Substitutions in a minibinder against a Maritalea isomerase

The target is 5-carboxymethyl-2-hydroxymuconate Delta-isomerase from Maritalea. Its site is mostly helical surface with adjoining loops, and the binder is a 75-residue protein that meets it with two helices.

Target sequence: MPHIIVEYAQNLAGERDIQTMCEAIFDEIASHPTFPDPSAIKVRALPYQHHVQALENDRFVHATIKLLPGRDEATKKELTGALHALLLKRLPEAASHSVDIEDLSSAYVKSAR

Starting binder: SEEDEEEYKEVRNALFLLRMIMFRVKEDFKDELEEAESEEEAEEAEEEFERIMRAIKEIRQVLEDEEIEVERRMS

Computed backbone of the complex, before any changes:
């Protein structure tokens, strides 16, 4: 049941590029064997108008993968690595590309359908 | 250009169709696992699924490279 949330500097990319990036993220995640049901995958991106970092180019992109617990570290690294490569390829103008992954809590619920 | 926009539409259409193929492959795999009567049958289904998904990923990479290139020409 993964949620992928991408946070990015608003001036990093246009809306078309962000939308097609989200679709590429969906396809990448859906193609991984640890996610058998593509209807469970959710991808969204959030622009940040206000941001700072100690780099001359201050544009960033950061993605978080939130998934049900139970995957081992090797699987998690495959997912973050694949997503990191995708961000580098699609948003090369950012000075910072990072991906994190975290388990959803035991309190997680979703609607079934 | 008009040529770039047409190329973009074609690549986008191809990616959409590939996604639909991937959904069908995953659904067929789910059905094969549910119907498997032995560990051996399940392993055979997994191996075939992995081969097909690998091919899908390779094709997707080519199409996404083209998508990115066309987007840059249009921006």
């Amino acid at each position: 049941m993964p949620h992928i949330i991408v946070e990015y500097a608003q001036n990093l990319a246009g809306e078309r590029d962000i939308q097609t990036m989200c679709e590429a993220i969906f396809d990448e995640i859906a193609s991984h064997p640890t996610f058998p049901d593509p209807s469970a995958i959710k991808v969204r991106a959030l622009p940040y108008q206000h941001h700072v970092q100690a780099l001359e180019n201050d544009r960033f992109v950061h993605a978080t993968i939130k998934l049900l617990p139970g995957r081992d570290e090797a699987t998690k690294k495959e997912l973050t690595g694949a997503l990191h490569a995708l961000l580098l390829k699609r948003l090369p103008e950012a000075a910072s590309h990072s991906v994190d992954i975290e388990d959803l809590s035991s309190a997680y619920v979703k609607s079934a359908r | 250009s008009e040529e770039d926009e047409e190329e973009y539409k074609e690549v986008r259409n191809a990616l959409f169709l590939l996604r639909m193929i991937m959904f069908r492959v995953k659904e067929d795999f789910k059905d094969e696992l549910e119907e498997a009567e032995s560990e051996e049958e399940a392993e055979e289904a997994e191996e075939e699924f992995e081969r097909i998904m690998r091919a899908i990923k390779e094709i997707r990479q080519v199409l996404e490279d083209e998508e990115i290139e066309v987007e840059r020409r249009m921006s």

All structures here are computed, as is every judgment of whether binding rises, falls or holds. Substituted residues are always the binder's, and the partners they contact are the target's.

The first variant changes arginine 19 to lysine and arginine 72 to asparagine. Arg19, on the first helix, rests on Phe26 and salt-bridges Asp27; Arg72, on the second, hydrogen-bonds to the Lys89 backbone. In silico, affinity declines sharply relative to the starting design. No reliable pose emerges, and either substitution could be responsible.

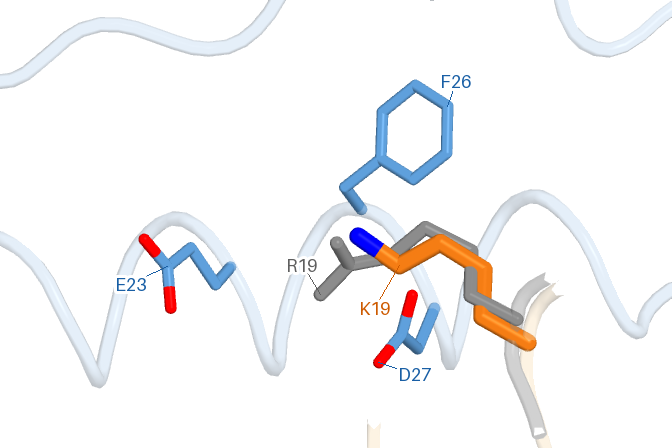
Arginine 19 to lysine near target Glu23, Phe26 and Asp27, with the old side chain gray, the new one orange and target residues blue. Here and below, any dashes link polar atoms that lie close in one sampled model; some don't hold up in repeat predictions, and the text doesn't count them.

Next come arginine 60 to glutamate and arginine 72 to tyrosine. Arg60, on the second helix, lies against Asp27, hydrogen-bonds to its backbone and to Ser31, and salt-bridges Glu28. This variant is predicted to bind far more loosely. It has no convincing placement. A carboxylate facing Asp27 and Glu28 is plausibly repelled, though Arg72 is lost too.

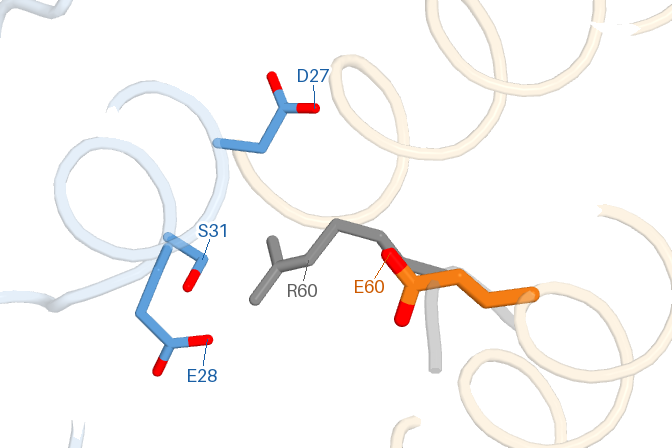
Arginine 60 to glutamate, with target Asp27, Glu28 and Ser31.

Tyrosine 8 to phenylalanine alters a first-helix ring that leans on Arg16. Incorporating it is expected to boost affinity, and the variant becomes the current lead. Phe8 packs against both Arg16 and Thr20, while the binder's Arg12 leaves Thr20 and its Glu71 gains a salt bridge to Arg90. Without the hydroxyl, the ring probably settles better against the nonpolar parts of these side chains.

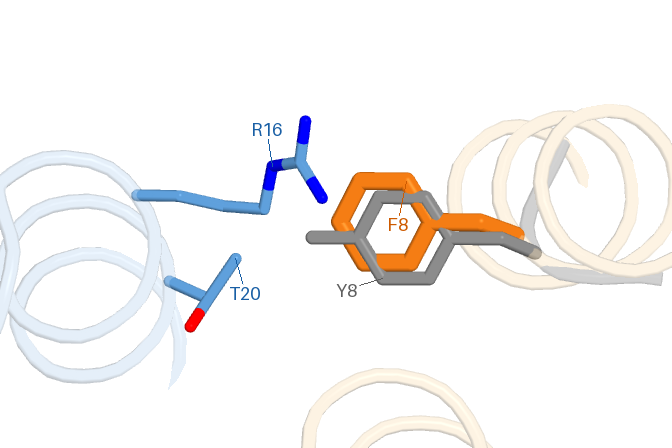
Tyrosine 8 to phenylalanine, with target Arg16 and Thr20.

Arginine 19 to proline replaces the partner of Phe26 and Asp27. Computed affinity falls far below the current lead's. No dependable pose is found; proline removes the charge and likely distorts the helix as well.

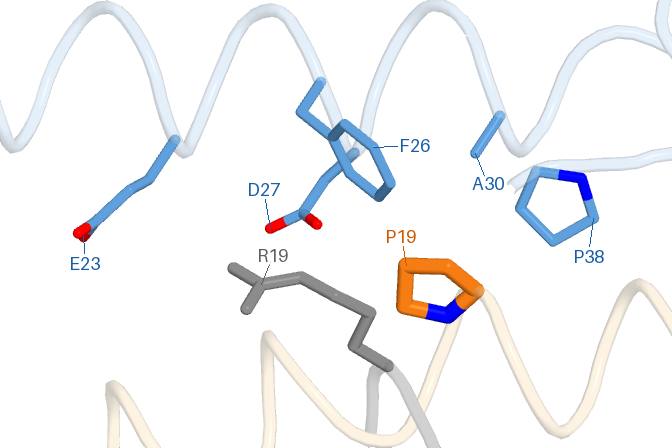
Arginine 19 to proline, with target Glu23, Phe26 and Asp27.

Glutamate 64 to aspartate shortens a second-helix acid lying close to the like-charged Asp27. The variant is modelled to bind much as the current lead does, and is not kept. Asp64 trades that proximity for a salt bridge to Arg90, so the contacts leave the lack of gain unexplained.

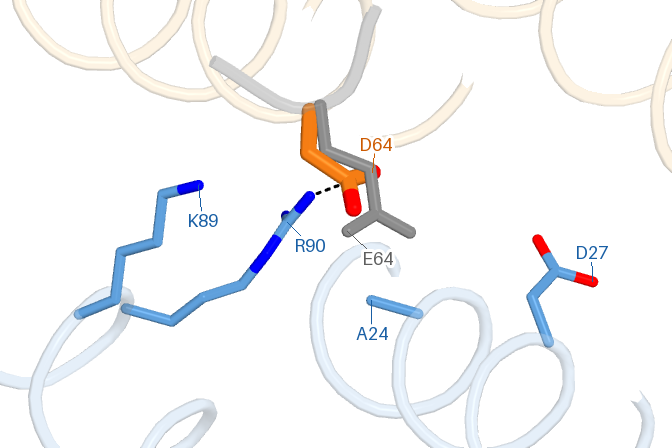
Glutamate 64 to aspartate, with target Asp27 and Arg90.

Phenylalanine 8 to tyrosine is paired with phenylalanine 23 to methionine. Phe8 covers Arg16 and Thr20, and the binder's Phe23, further along that helix, meets Phe26 and Pro38. Together they are expected to reduce affinity. Tyr8 loses Thr20 and Met23 loses Phe26. Tyrosine has already fared worse here, so methionine's share is uncertain.

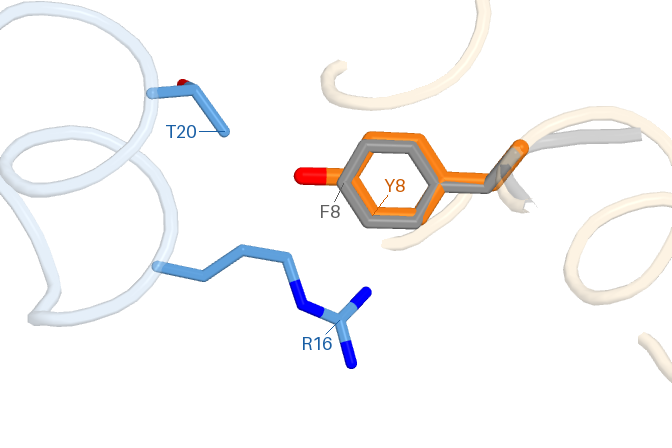
Phenylalanine 8 to tyrosine, with target Arg16 and Thr20.

Another variant combines arginine 12 to asparagine with isoleucine 68 to proline. Arg12 salt-bridges Glu23 from the first helix, and Ile68 packs against Lys89 and Arg90 from the second. Predicted affinity drops steeply, and no trustworthy pose remains. Proline may disrupt the helix, but the two effects cannot be separated.

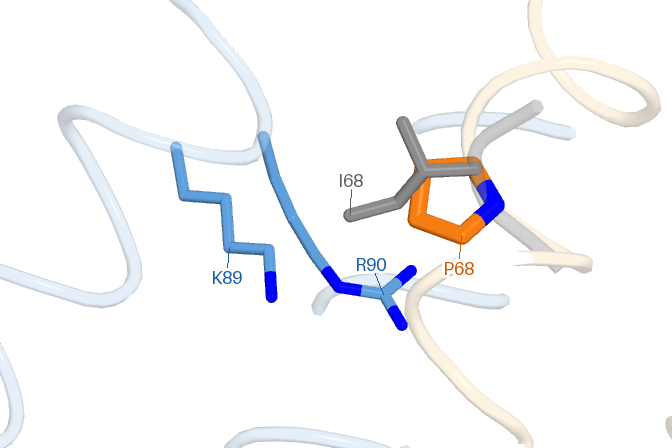
Isoleucine 68 to proline, overlaid on the earlier design's pose, with target Lys89 and Arg90.

Isoleucine 68 to lysine changes that same contact with Lys89 and Arg90 on its own. The variant is computed to bind far more loosely, without a credible pose. Presumably isoleucine suits the hydrocarbon stems of those residues, whereas lysine brings like charge to their tips.

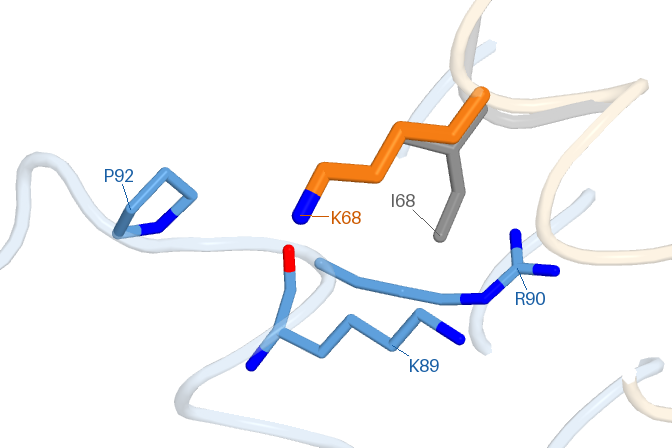
Isoleucine 68 to lysine, overlaid on the earlier design's pose, with target Lys89, Arg90 and Pro92.

Arginine 12 to isoleucine comes with glutamate 71 to aspartate. Arg12 pairs with Glu23; Glu71, late in the second helix, packs against and hydrogen-bonds to Thr20, salt-bridges Arg90 and sits near the like-charged Asp17. The pair is expected to leave affinity about unchanged, and the current lead stands. Ile12 only grazes Thr20, and Asp71 pairs with Arg16 while remaining near Asp17. The binder's Arg19 picks up Glu23, which may compensate.

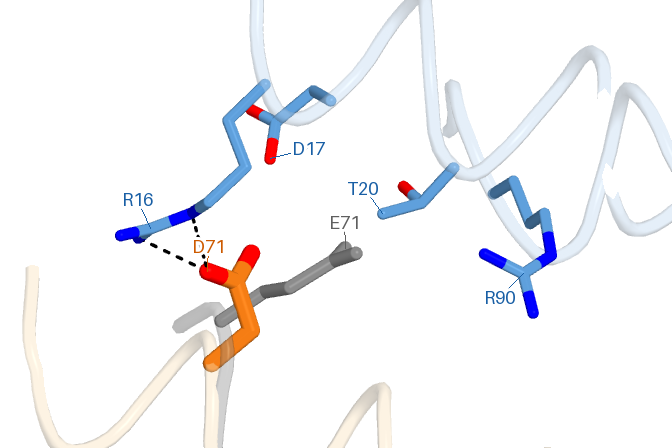
Glutamate 71 to aspartate, with target Arg16, Asp17, Thr20 and Arg90.

Isoleucine 68 to aspartate puts an acid in place of the packing against Lys89 and Arg90. In silico, affinity declines sharply, and the binder has no reliable placement. Since both charges fare badly, nonpolar packing seems to matter more here than charge complementarity.

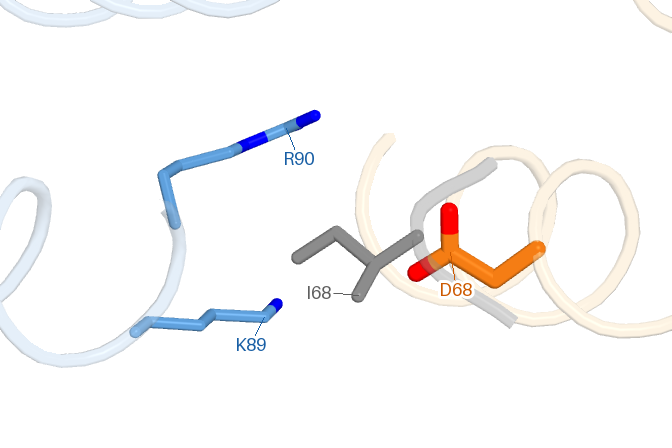
Isoleucine 68 to aspartate, with target Lys89 and Arg90.

Isoleucine 52 to lysine and glutamine 61 to glutamate both fall on the second helix, where Ile52 has no persistent target contact and Gln61 just brushes Lys89. This variant is predicted to bind more tightly and becomes the current lead, carrying both substitutions along with Phe8. The contacts are essentially unchanged and do not explain the gain. Glu61 might attract Lys89 at a distance, but neither substitution is tested alone.

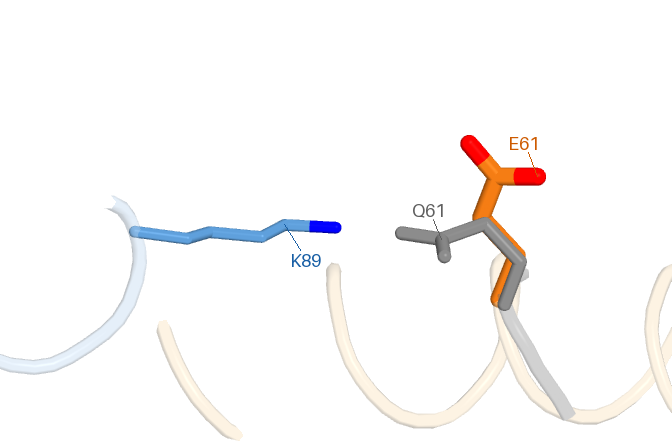
Glutamine 61 to glutamate, with target Lys89.

Phenylalanine 8 to aspartate replaces the ring lying over Arg16 and Thr20. It is expected to reduce affinity. Asp8 forms a salt bridge to Arg16, which apparently does not repay the lost packing.

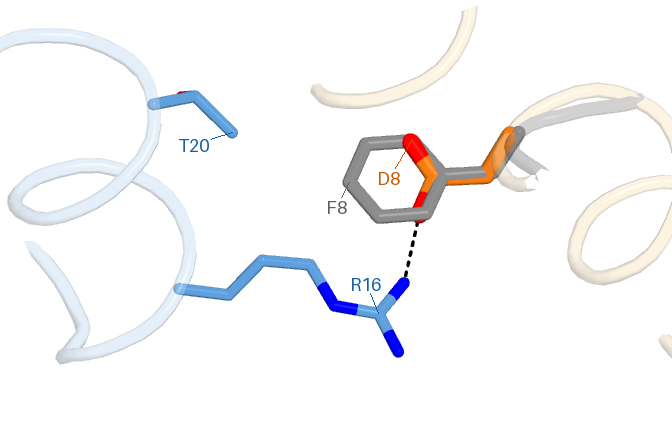
Phenylalanine 8 to aspartate, with target Arg16 and Thr20.

Methionine 22 to leucine accompanies lysine 57 to arginine. Met22 packs against Ala30 and Ser31 from the first helix, and Lys57 against Ser31 from the second. Computed affinity is on par with the current lead, which stays. Leu22 keeps the same partners, while Arg57 salt-bridges Glu28 and hydrogen-bonds to Ser31. Such exposed polar contacts may add little, or the substitutions may offset each other.

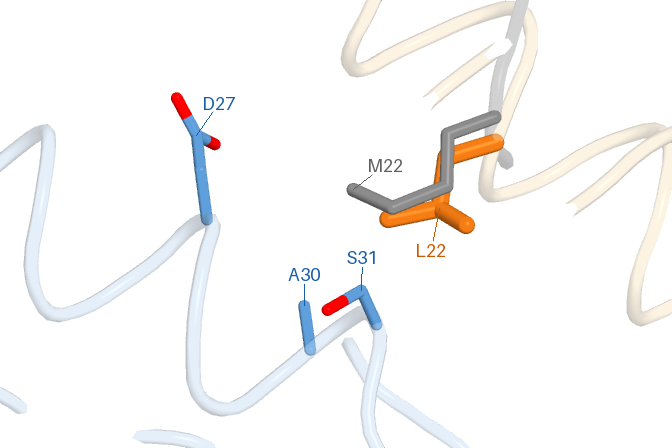
Methionine 22 to leucine, with target Asp27, Ala30 and Ser31.

Phenylalanine 8 to leucine puts an aliphatic side chain where the ring meets Arg16 and Thr20. The variant is modelled to bind far more loosely. Leu8 holds no lasting contact, and the binder's Arg12 and Glu71 lose their salt bridges to Glu23 and Arg90. Hydrophobicity alone seems insufficient: leucine lacks both the ring's reach and aspartate's partly compensating charge.

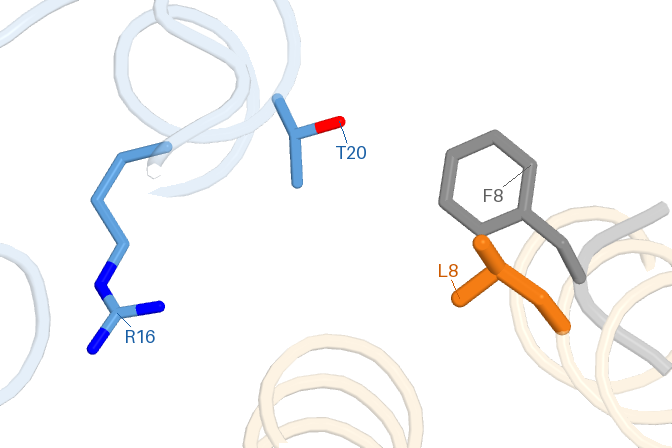
Phenylalanine 8 to leucine, with target Arg16 and Thr20.

Glutamate 67 to glutamine is combined with isoleucine 68 to lysine. Glu67 rests on Thr20 and salt-bridges Arg90 near the like-charged Glu23, and Ile68 lies against Lys89 and Arg90. The combination is expected to reduce affinity. Gln67 keeps Thr20 and hydrogen-bonds to Arg90, while Lys68 scarcely reaches either of isoleucine's partners. This again suggests a need for packing at 68, though why a pose survives this time is unclear.

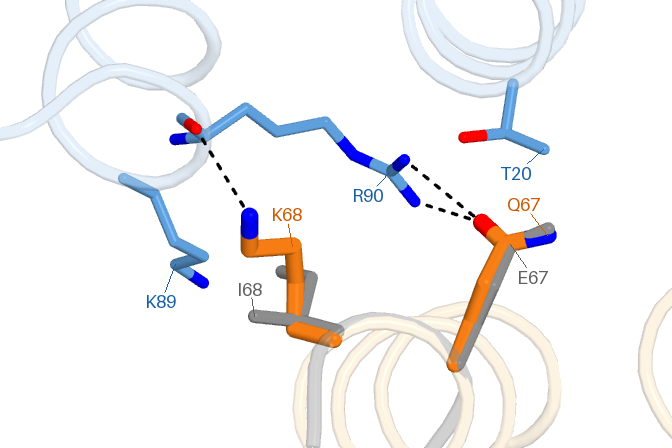
Glutamate 67 to glutamine and isoleucine 68 to lysine, with target Thr20, Lys89 and Arg90.

Isoleucine 68 to valine trims the side chain touching Lys89 and Arg90. Predicted affinity is on par with the current lead, and isoleucine stays. Val68 packs only against Arg90, while the binder's Arg72 regains its hydrogen bond to the Lys89 backbone. A smaller branched, nonpolar residue appears to suffice.

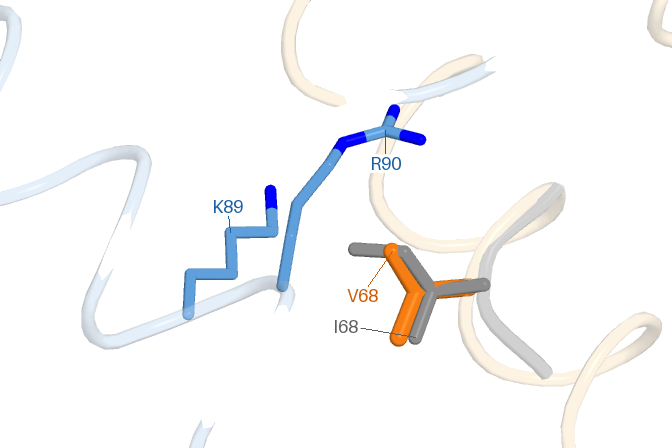
Isoleucine 68 to valine, with target Lys89 and Arg90.

Glutamate 71 to leucine replaces the acid that contacts Thr20 and Arg90 close to Asp17. The variant is computed to bind more tightly and becomes the current lead. Leu71 packs against Arg16 and Thr20, the patch that Phe8 also covers. Nonpolar contact and relief from Asp17, which aspartate did not provide, probably outweigh the lost hydrogen bond and salt bridge.

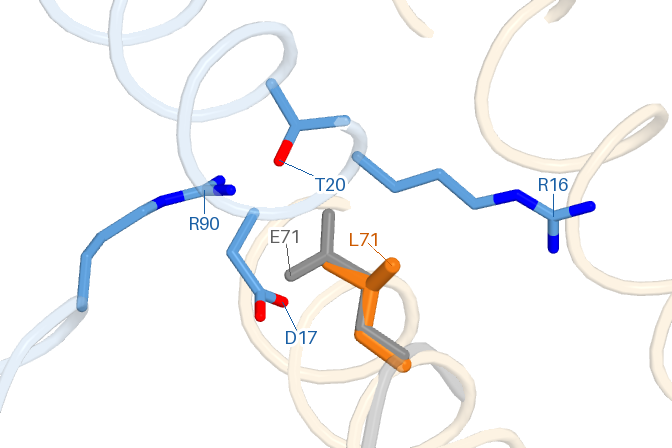
Glutamate 71 to leucine, with target Arg16, Asp17, Thr20 and Arg90.

That variant is the best overall, carrying Phe8, Lys52, Glu61 and Leu71. It has a confidently modelled interface and is predicted to bind far better than the starting design.

Final binder: SEEDEEEFKEVRNALFLLRMIMFRVKEDFKDELEEAESEEEAEEAEEEFERKMRAIKEIREVLEDEEIEVLRRMS

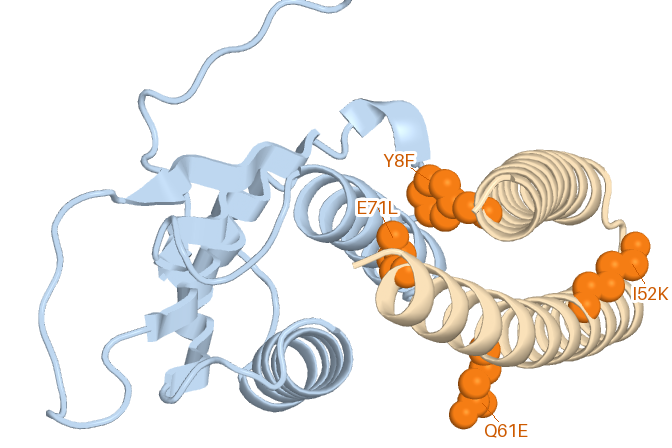
The final complex, with the target pale blue, the binder pale orange and side chains that differ from the start as orange spheres.

For this target, the predictions favor nonpolar packing against charged residues as well as charge pairing. The target's Arg16 and Thr20 are best served by phenylalanine at binder position 8 and leucine at 71, and its Lys89 and Arg90 by isoleucine or valine at 68. They also favor keeping the binder's Arg19 and Arg60 opposite the acidic patch at Asp27 and Glu28, although Arg60 is never changed alone. The binder's Met22, Phe23 and Lys26 cover the target from Phe26 to Pro38, but their individual worth is untested. Lys52 and Glu61 are favored as a pair, while positions 12, 57 and 64 look more forgiving. The things to avoid are proline in the contact helices, either charge at 68, loss of the ring at 8, and probably an acid at 60.